The surface that this 68-residue minibinder covers on the bacterial pyruvoyl-dependent arginine decarboxylase AaxB is a patch of strands bordered by loops and helices. It offers exposed backbone, small polar groups, hydrophobic and aromatic side chains, and some glutamates. All structures and outcomes described here are computed, and none has been measured in an experiment.

Target sequence: MMPTPELYTLVAAAAEGEKGLTAFDQALLKAGVGNVNLITVSSILPPGAEFVEELEIPPGSLLPIAYGSITSSQPGAIIAAAVAVGIGPDNNEYGVIMEFSGHCTRQEAEDEVKQMVTEAFQYRGRELKEIKVASVEHRVVRCGSVFAGIPLWYK

Starting binder sequence: MRYLVRVQYWVRKKGKRYPRYFYFYFDAKDEEEKFGIDDRAYELEKKKGILKKYPNIPYKITKTPVPV

This is the structural model for those sequences.
Amino acid sequence: MMPTPELYTLVAAAAEGEKGLTAFDQALLKAGVGNVNLITVSSILPPGAEFVEELEIPPGSLLPIAYGSITSSQPGAIIAAAVAVGIGPDNNEYGVIMEFSGHCTRQEAEDEVKQMVTEAFQYRGRELKEIKVASVEHRVVRCGSVFAGIPLWYK
Amino acid sequence: MRYLVRVQYWVRKKGKRYPRYFYFYFDAKDEEEKFGIDDRAYELEKKKGILKKYPNIPYKITKTPVPV
Repeated sequence: MMPTPELYTLVAAAAEGEKGLTAFDQALLKAGVGNVNLITVSSILPPGAEFVEELEIPPGSLLPIAYGSITSSQPGAIIAAAVAVGIGPDNNEYGVIMEFSGHCTRQEAEDEVKQMVTEAFQYRGRELKEIKVASVEHRVVRCGSVFAGIPLWYK
Repeated sequence: MRYLVRVQYWVRKKGKRYPRYFYFYFDAKDEEEKFGIDDRAYELEKKKGILKKYPNIPYKITKTPVPV
């Protein structure tokens, strides 16, 4: 049984590569999550999780993370990824994580993911106090990848 | 592996946004070929005229493995 994570942060990065896998791997490395195995979580920030600016994650760890990513081989294409977490007034309640990526600007991805968080709180009948966001935009040269994620970790 | 790919994008009418969808199948023999799904989705958006009308719309790609 995996314990409930206690910490979170937000990361975003973009990279070029010769091929899609290489571009994606390099984006993960720049985001600080390239030497771990990603275990995808859906949309819930654990109750009481504390924000930290950086996480120290041992290489080879199994990392719970919500993320968005897109890769393109179209030179000149603009791609973006964004993640957001919504937090209510009571820090002991769970939060909501949303992610988005696409052929769009960074601002368009941010606007979409913020709207998704807002709607998620509206449907739950909960007050939204704060949204934290991370995003990245990249103009593709050869093969580009963008990544935005909210890794969850332990004290 | 064969994937059922769903492309979801949004259009705006009278200040509200509405989802739109299209689907295609994609065969990928390994993880590298799987990244070709993103490029194929973009090509289809161009062919369907979506990008001509909405050149920088946000969209989401979902890739679901299916039996061959």

The binder's helix lies against target residues Lys19 to Leu21, Phe24, the stretch from Ile70 to Gln74, and His103. Its strands meet the target around Phe100 to His103, and its Arg17 forms salt bridges with target Glu112 and Glu119. Each trial makes one or more swaps in the best binder so far, called the template.

Does p.Asp39Ser hurt binding? In the binder's helix, Asp39 rests against target Ser73 and hydrogen-bonds to its backbone and side chain. Yes, the swap hurts predicted binding, and the template stays. The variant has no reliable placement on the target, perhaps because serine is too short to keep those bonds.

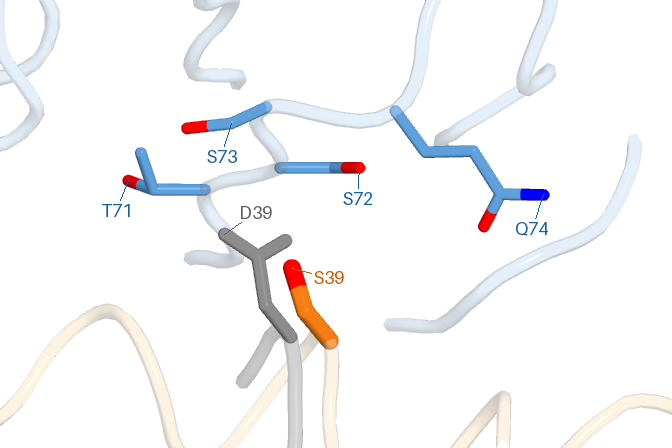
The p.Asp39Ser swap, with the old side chain gray, the new one orange, and target Thr71 to Gln74 blue. Each close-up shows one of several predicted models, with close polar atoms joined by dashes; only those that persist from model to model count as bonds in the text.

How do p.Tyr42Phe, p.Tyr59Phe, p.Lys60Thr and p.Ile61Met together change affinity? Helix residue Tyr42 leans on target Gln74 and His103. In the binder's third strand, Tyr59 contacts target Ile70, Gly102 and His103, Lys60 grazes target Phe100 and Ser101, and Ile61 has no lasting contact. Predicted affinity rises greatly, and this variant becomes the template.

Phe42 keeps the same partners, while Phe59 lies against target His103 and makes a backbone-to-backbone hydrogen bond with it. Thr60 contacts target Phe100 and bonds to the backbone of target Ser101, and Met61 brushes target Ile70. Binder Asp38 trades target Ile70 for hydrogen bonds to target Ser72 and His103, and contacts with target Phe24 and Glu119 lapse. A closer fit between strands may explain the gain, but this trial cannot credit any single swap.

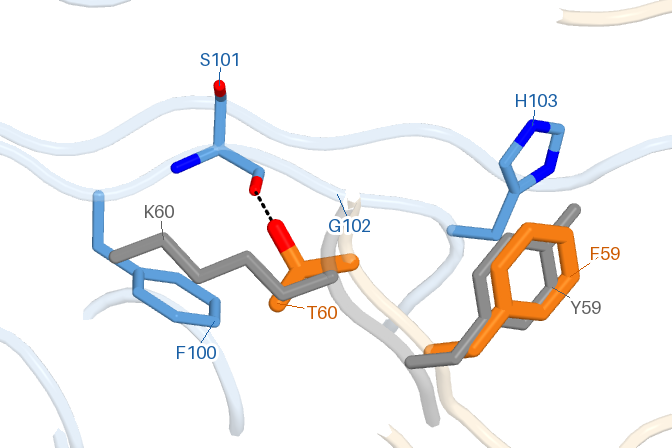
The p.Tyr59Phe and p.Lys60Thr swaps beside target Phe100 to His103, with the old binder overlaid on the new pose.

Is binding damaged by p.Arg6Lys, at a first-strand position with no lasting target contact? It is: predicted binding suffers greatly, and the swap is dropped. Lysine makes no steady contact either, so the interface does not explain the loss.

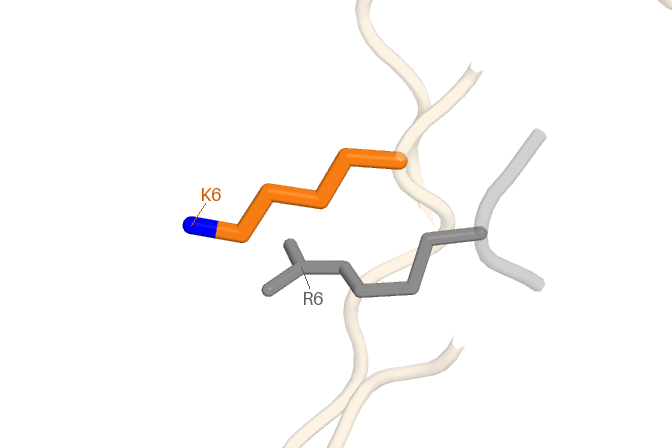
The p.Arg6Lys swap, with no target residue near enough to draw.

How does p.Asp38Asn rate: helpful, harmful or neutral? Helix residue Asp38 sits against target Ser72 and hydrogen-bonds to it and to target His103. The prediction is very harmful, so Asp38 stays. Asparagine still bonds to both and rests on target Ile70 and His103, while binder Asp39 gains a bond to target Ser73. The contacts hardly explain the loss, though the negative charge may matter.

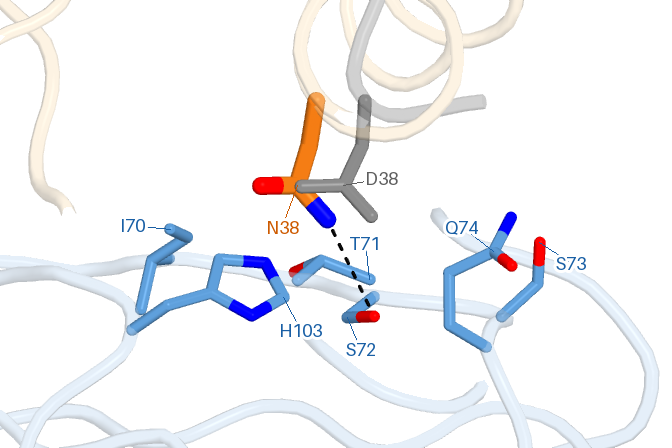
The p.Asp38Asn swap among target Ile70 to Gln74 and His103.

Would the binder bind better or worse after p.Thr60Phe? Thr60 touches target Phe100 and bonds to the backbone of target Ser101. Much worse, by prediction, and threonine is kept. Phe60 finds no steady partner, and binder Asp38 shifts from target Ser72 and His103 to target Ile70 and Thr71. Binder Phe35 regains target Phe24, but that apparently cannot offset replacing a small hydrogen-bonding side chain with a bulky ring.

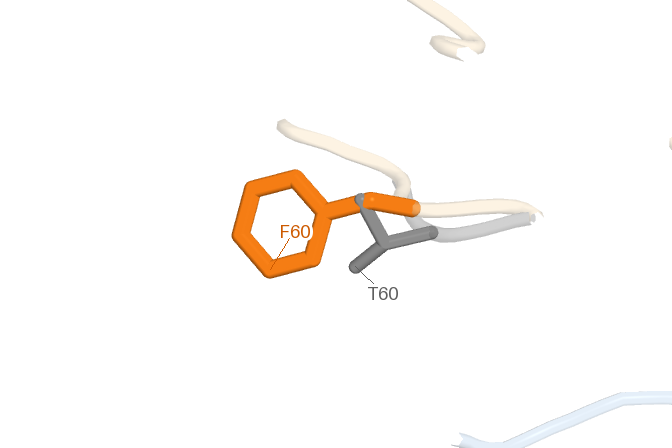
The p.Thr60Phe swap, with the old binder overlaid on the new pose and no target residue in drawing range.

Does p.Glu33Asp hurt binding, given that this helix residue has no regular target partner? No, it helps in the prediction and joins the template. The shorter aspartate also lacks a partner, leaving the gain unexplained by contacts.

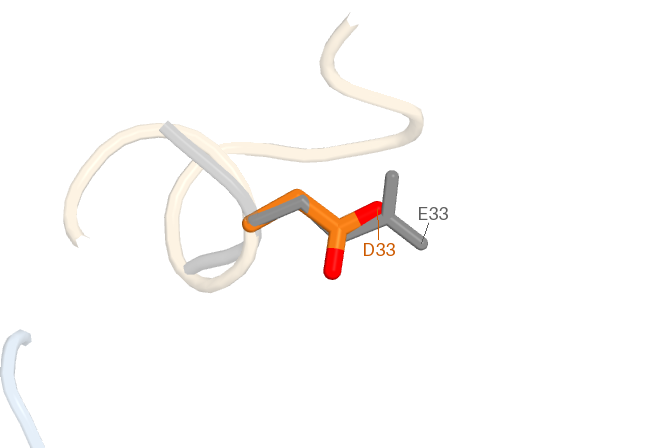
The p.Glu33Asp swap, with no target residue close enough to show.

How do p.Glu32Asp, p.Phe42Leu, p.Pro58Arg and p.Thr60Gln change affinity? Helix residue Glu32 contacts target Lys19 and bonds to the backbone of target Gly20 and Leu21, and Phe42 rests on target Gln74 and His103. Loop residue Pro58 skims target His103, Cys104 and Glu108, while Thr60 holds target Phe100 and Ser101. Computed affinity falls sharply, and the template stands. No dependable pose emerges, and the blame cannot be divided from this trial alone.

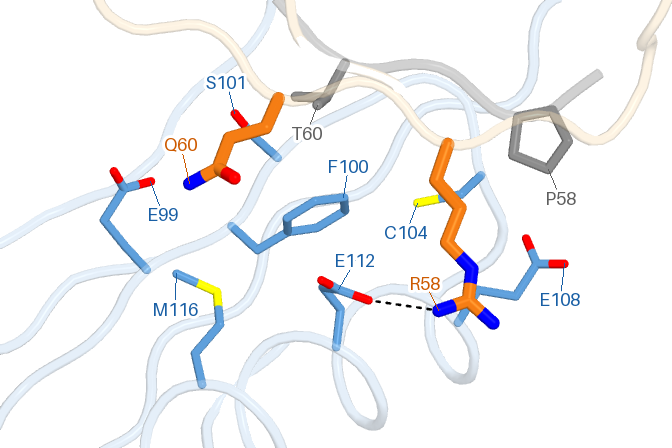
The p.Pro58Arg and p.Thr60Gln swaps near target Phe100, Ser101, Cys104, Glu108 and Glu112.

Does p.Phe42Leu alone damage binding, by replacing the ring that lies on target Gln74 and His103? It does: modelled binding suffers badly, so Phe42 remains. The variant's placement is uncertain. Branched leucine probably cannot reproduce the flat face that a ring offers these residues.

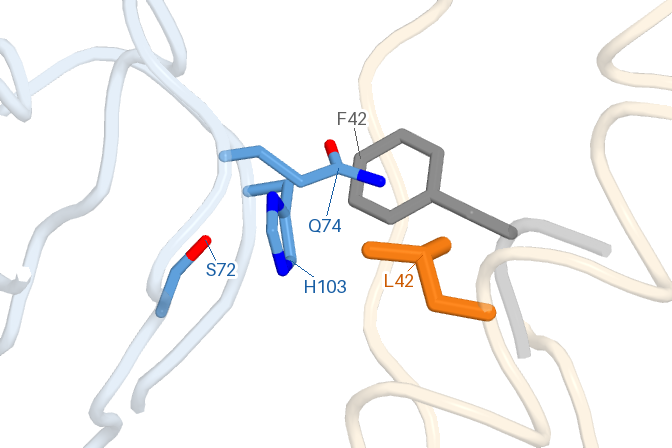
The p.Phe42Leu swap beside target Ser72, Gln74 and His103.

Is p.Phe59Tyr helpful, harmful or neutral? It restores the starting residue where Phe59 lies against target His103 and pairs with its backbone. It is predicted to be very harmful and is discarded. No trustworthy pose is found. The added hydroxyl seems poorly accommodated, which suggests that removing it contributed to the earlier gain.

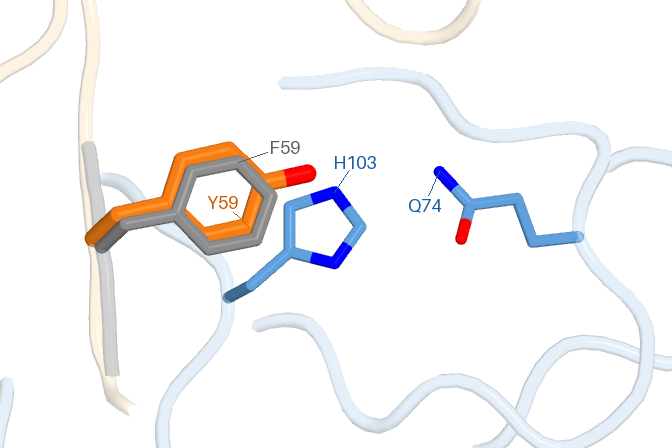
The p.Phe59Tyr swap beside target Gln74 and His103.

Would binding be better or worse after p.Pro58Arg, where proline only brushes target His103, Cys104 and Glu108? Far worse, the prediction says, and Pro58 stays. The binder cannot be placed with confidence. Proline's rigidity may help shape the loop leading into the third strand.

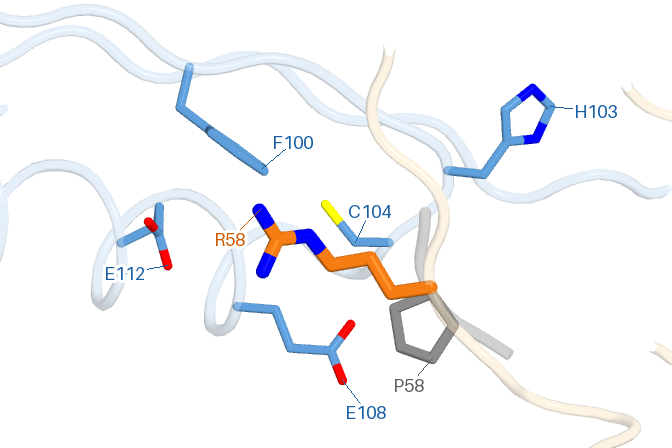
The p.Pro58Arg variant overlaid on the earlier pose, near target Phe100, His103, Cys104, Glu108 and Glu112.

Do p.Phe26Tyr, p.Lys46Arg, p.Ile57Gly and p.Phe59Tyr hurt binding? Phe26 in the second strand and Lys46 in the helix lack steady target contacts. Loop residue Ile57 grazes target His103, which Phe59 holds through packing and backbone pairing. Yes, they hurt predicted binding severely, and none is adopted. Tyr26 and Arg46 remain unengaged, Gly57 still grazes target His103, and Tyr59 even adds a hydrogen bond to it. These contacts do not explain the drop, though Tyr59 is a suspect because it is harmful alone.

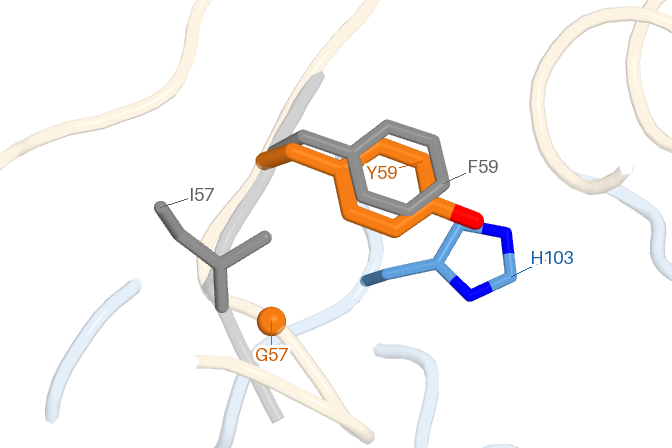
The p.Phe59Tyr and p.Ile57Gly swaps beside target His103.

What do p.Trp10Ile, p.Glu31Arg, p.Phe42His and p.Phe59Ala do to affinity? First-strand Trp10 rests on target Phe100, helix residue Glu31 on target Leu21, Phe42 on target Gln74 and His103, and Phe59 on that same histidine. They lower expected affinity greatly, leaving the template unchanged.

Ile10 merely skims target Glu112, Arg31 keeps target Leu21, and His42 bonds to target Gln74 while touching target His103. Ala59 loses the backbone pairing, and binder Asp38 loses its bonds to target Ser72 and His103. New salt bridges from binder Arg12 and Arg17 to target Glu112 and Glu119, respectively, seem unable to compensate.

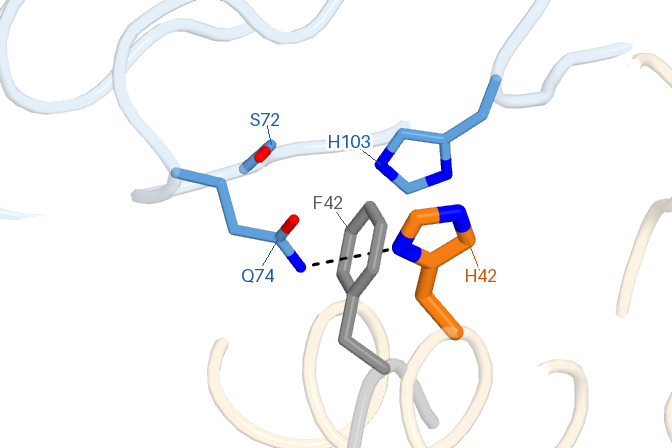
The p.Phe42His swap beside target Ser72, Gln74 and His103.

Does p.Glu45Leu damage binding, at a helix position with no persistent target contact? It doesn't: predicted binding improves, and the swap is carried forward. Leu45 gains no steady contact to explain this. Leucine might stabilize the binder's own fold.

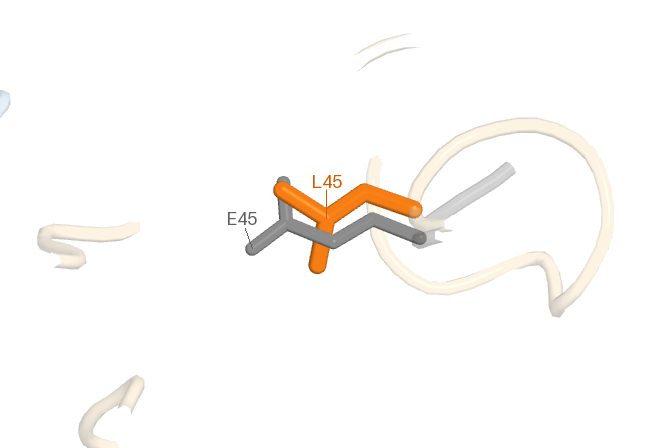
The p.Glu45Leu swap, with no target residue near enough to draw.

How does p.Glu31Leu rate, where glutamate leans on target Leu21? It is predicted to be neutral, and the template keeps Glu31. Leucine touches the same residue, suggesting that glutamate's carbon chain already serves well enough.

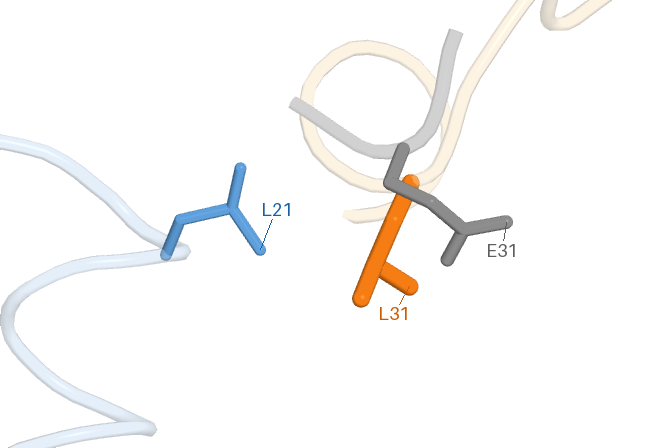
The p.Glu31Leu swap beside target Leu21.

Would the present template bind better or worse after p.Arg6Lys, with Arg6 still lacking a target partner? Neither: predicted binding is similar, and Arg6 stays. Lysine again makes no lasting contact. The same swap is costly before Asp33 and Leu45 are present, so its effect may depend on the surrounding sequence.

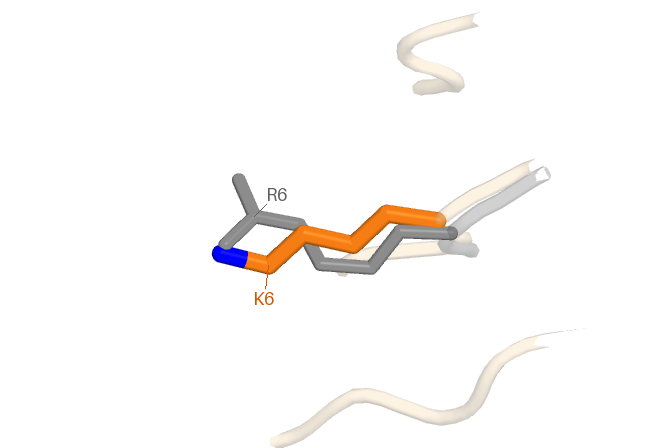
The p.Arg6Lys swap, with no target residue in drawing range.

Does p.Phe26Tyr alone hurt binding, at a position with no steady hold on the target? No, computed binding is essentially unchanged, and Phe26 is retained. Tyrosine is likewise unengaged, which points to the other swaps in the earlier group that contained it.

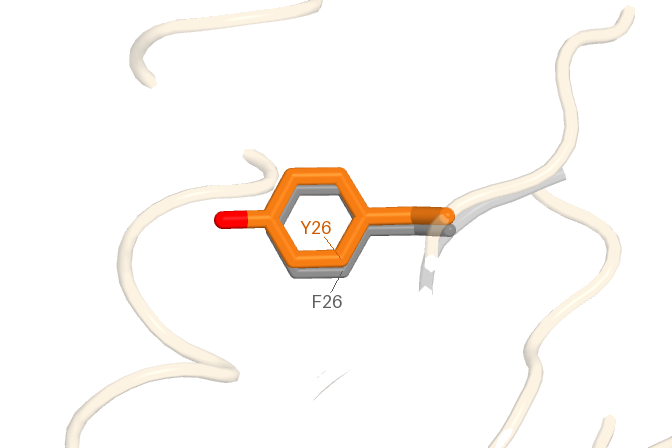
The p.Phe26Tyr swap, with no target residue close enough to show.

How does p.Phe59Leu change affinity, given that Phe59 rests on target His103 and pairs with its backbone? It lowers predicted affinity steeply and is not kept. Leucine preserves both interactions, so the contacts alone give no reason. The flat ring may simply fit the histidine better.

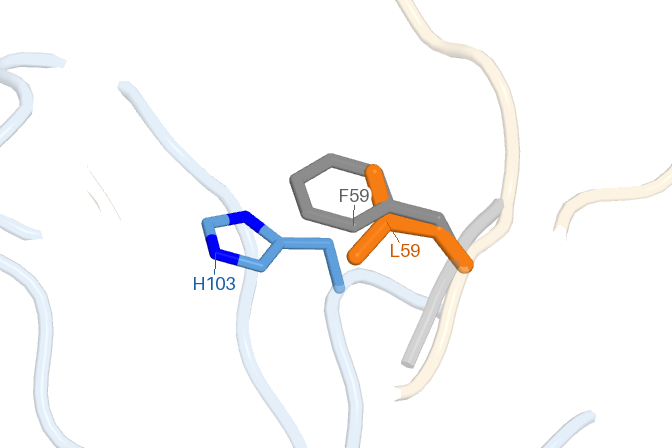
The p.Phe59Leu swap beside target His103.

The best design overall carries p.Glu33Asp, p.Tyr42Phe, p.Glu45Leu, p.Tyr59Phe, p.Lys60Thr and p.Ile61Met, and is predicted to bind far better than the start.

Final binder sequence: MRYLVRVQYWVRKKGKRYPRYFYFYFDAKDEEDKFGIDDRAFELLKKKGILKKYPNIPFTMTKTPVPV

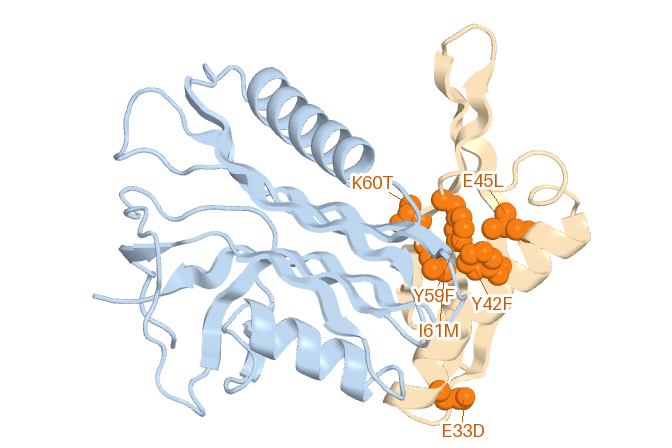
The final complex, with the target pale blue, the binder pale orange, and side chains that differ from the start as orange spheres.

The predictions favor a binder built around target His103 and its strand. They prefer phenylalanine at binder positions 42 and 59, both against that histidine, and aspartate at 38, bonding to it and to target Ser72. They also favor a small, hydrogen-bonding threonine at 60 beside target Phe100 and Ser101, proline at 58, and aspartate at 39, which ends up bonded to target Gln74.

Around this core, binder Trp10 meets target Phe100, binder Arg17 pairs with target Glu112, and binder Glu31, Glu32 and Phe35 cover the region around target Leu21. Of these, only position 31 is tested alone, and it accepts leucine. Away from the interface, binder Asp33 and Leu45 are favored. The predictions argue against leucine at 42 or 59, tyrosine at 59, asparagine at 38, serine at 39, arginine at 58 and phenylalanine at 60: near this strand of the target, even conservative swaps can cost much of the modelled affinity.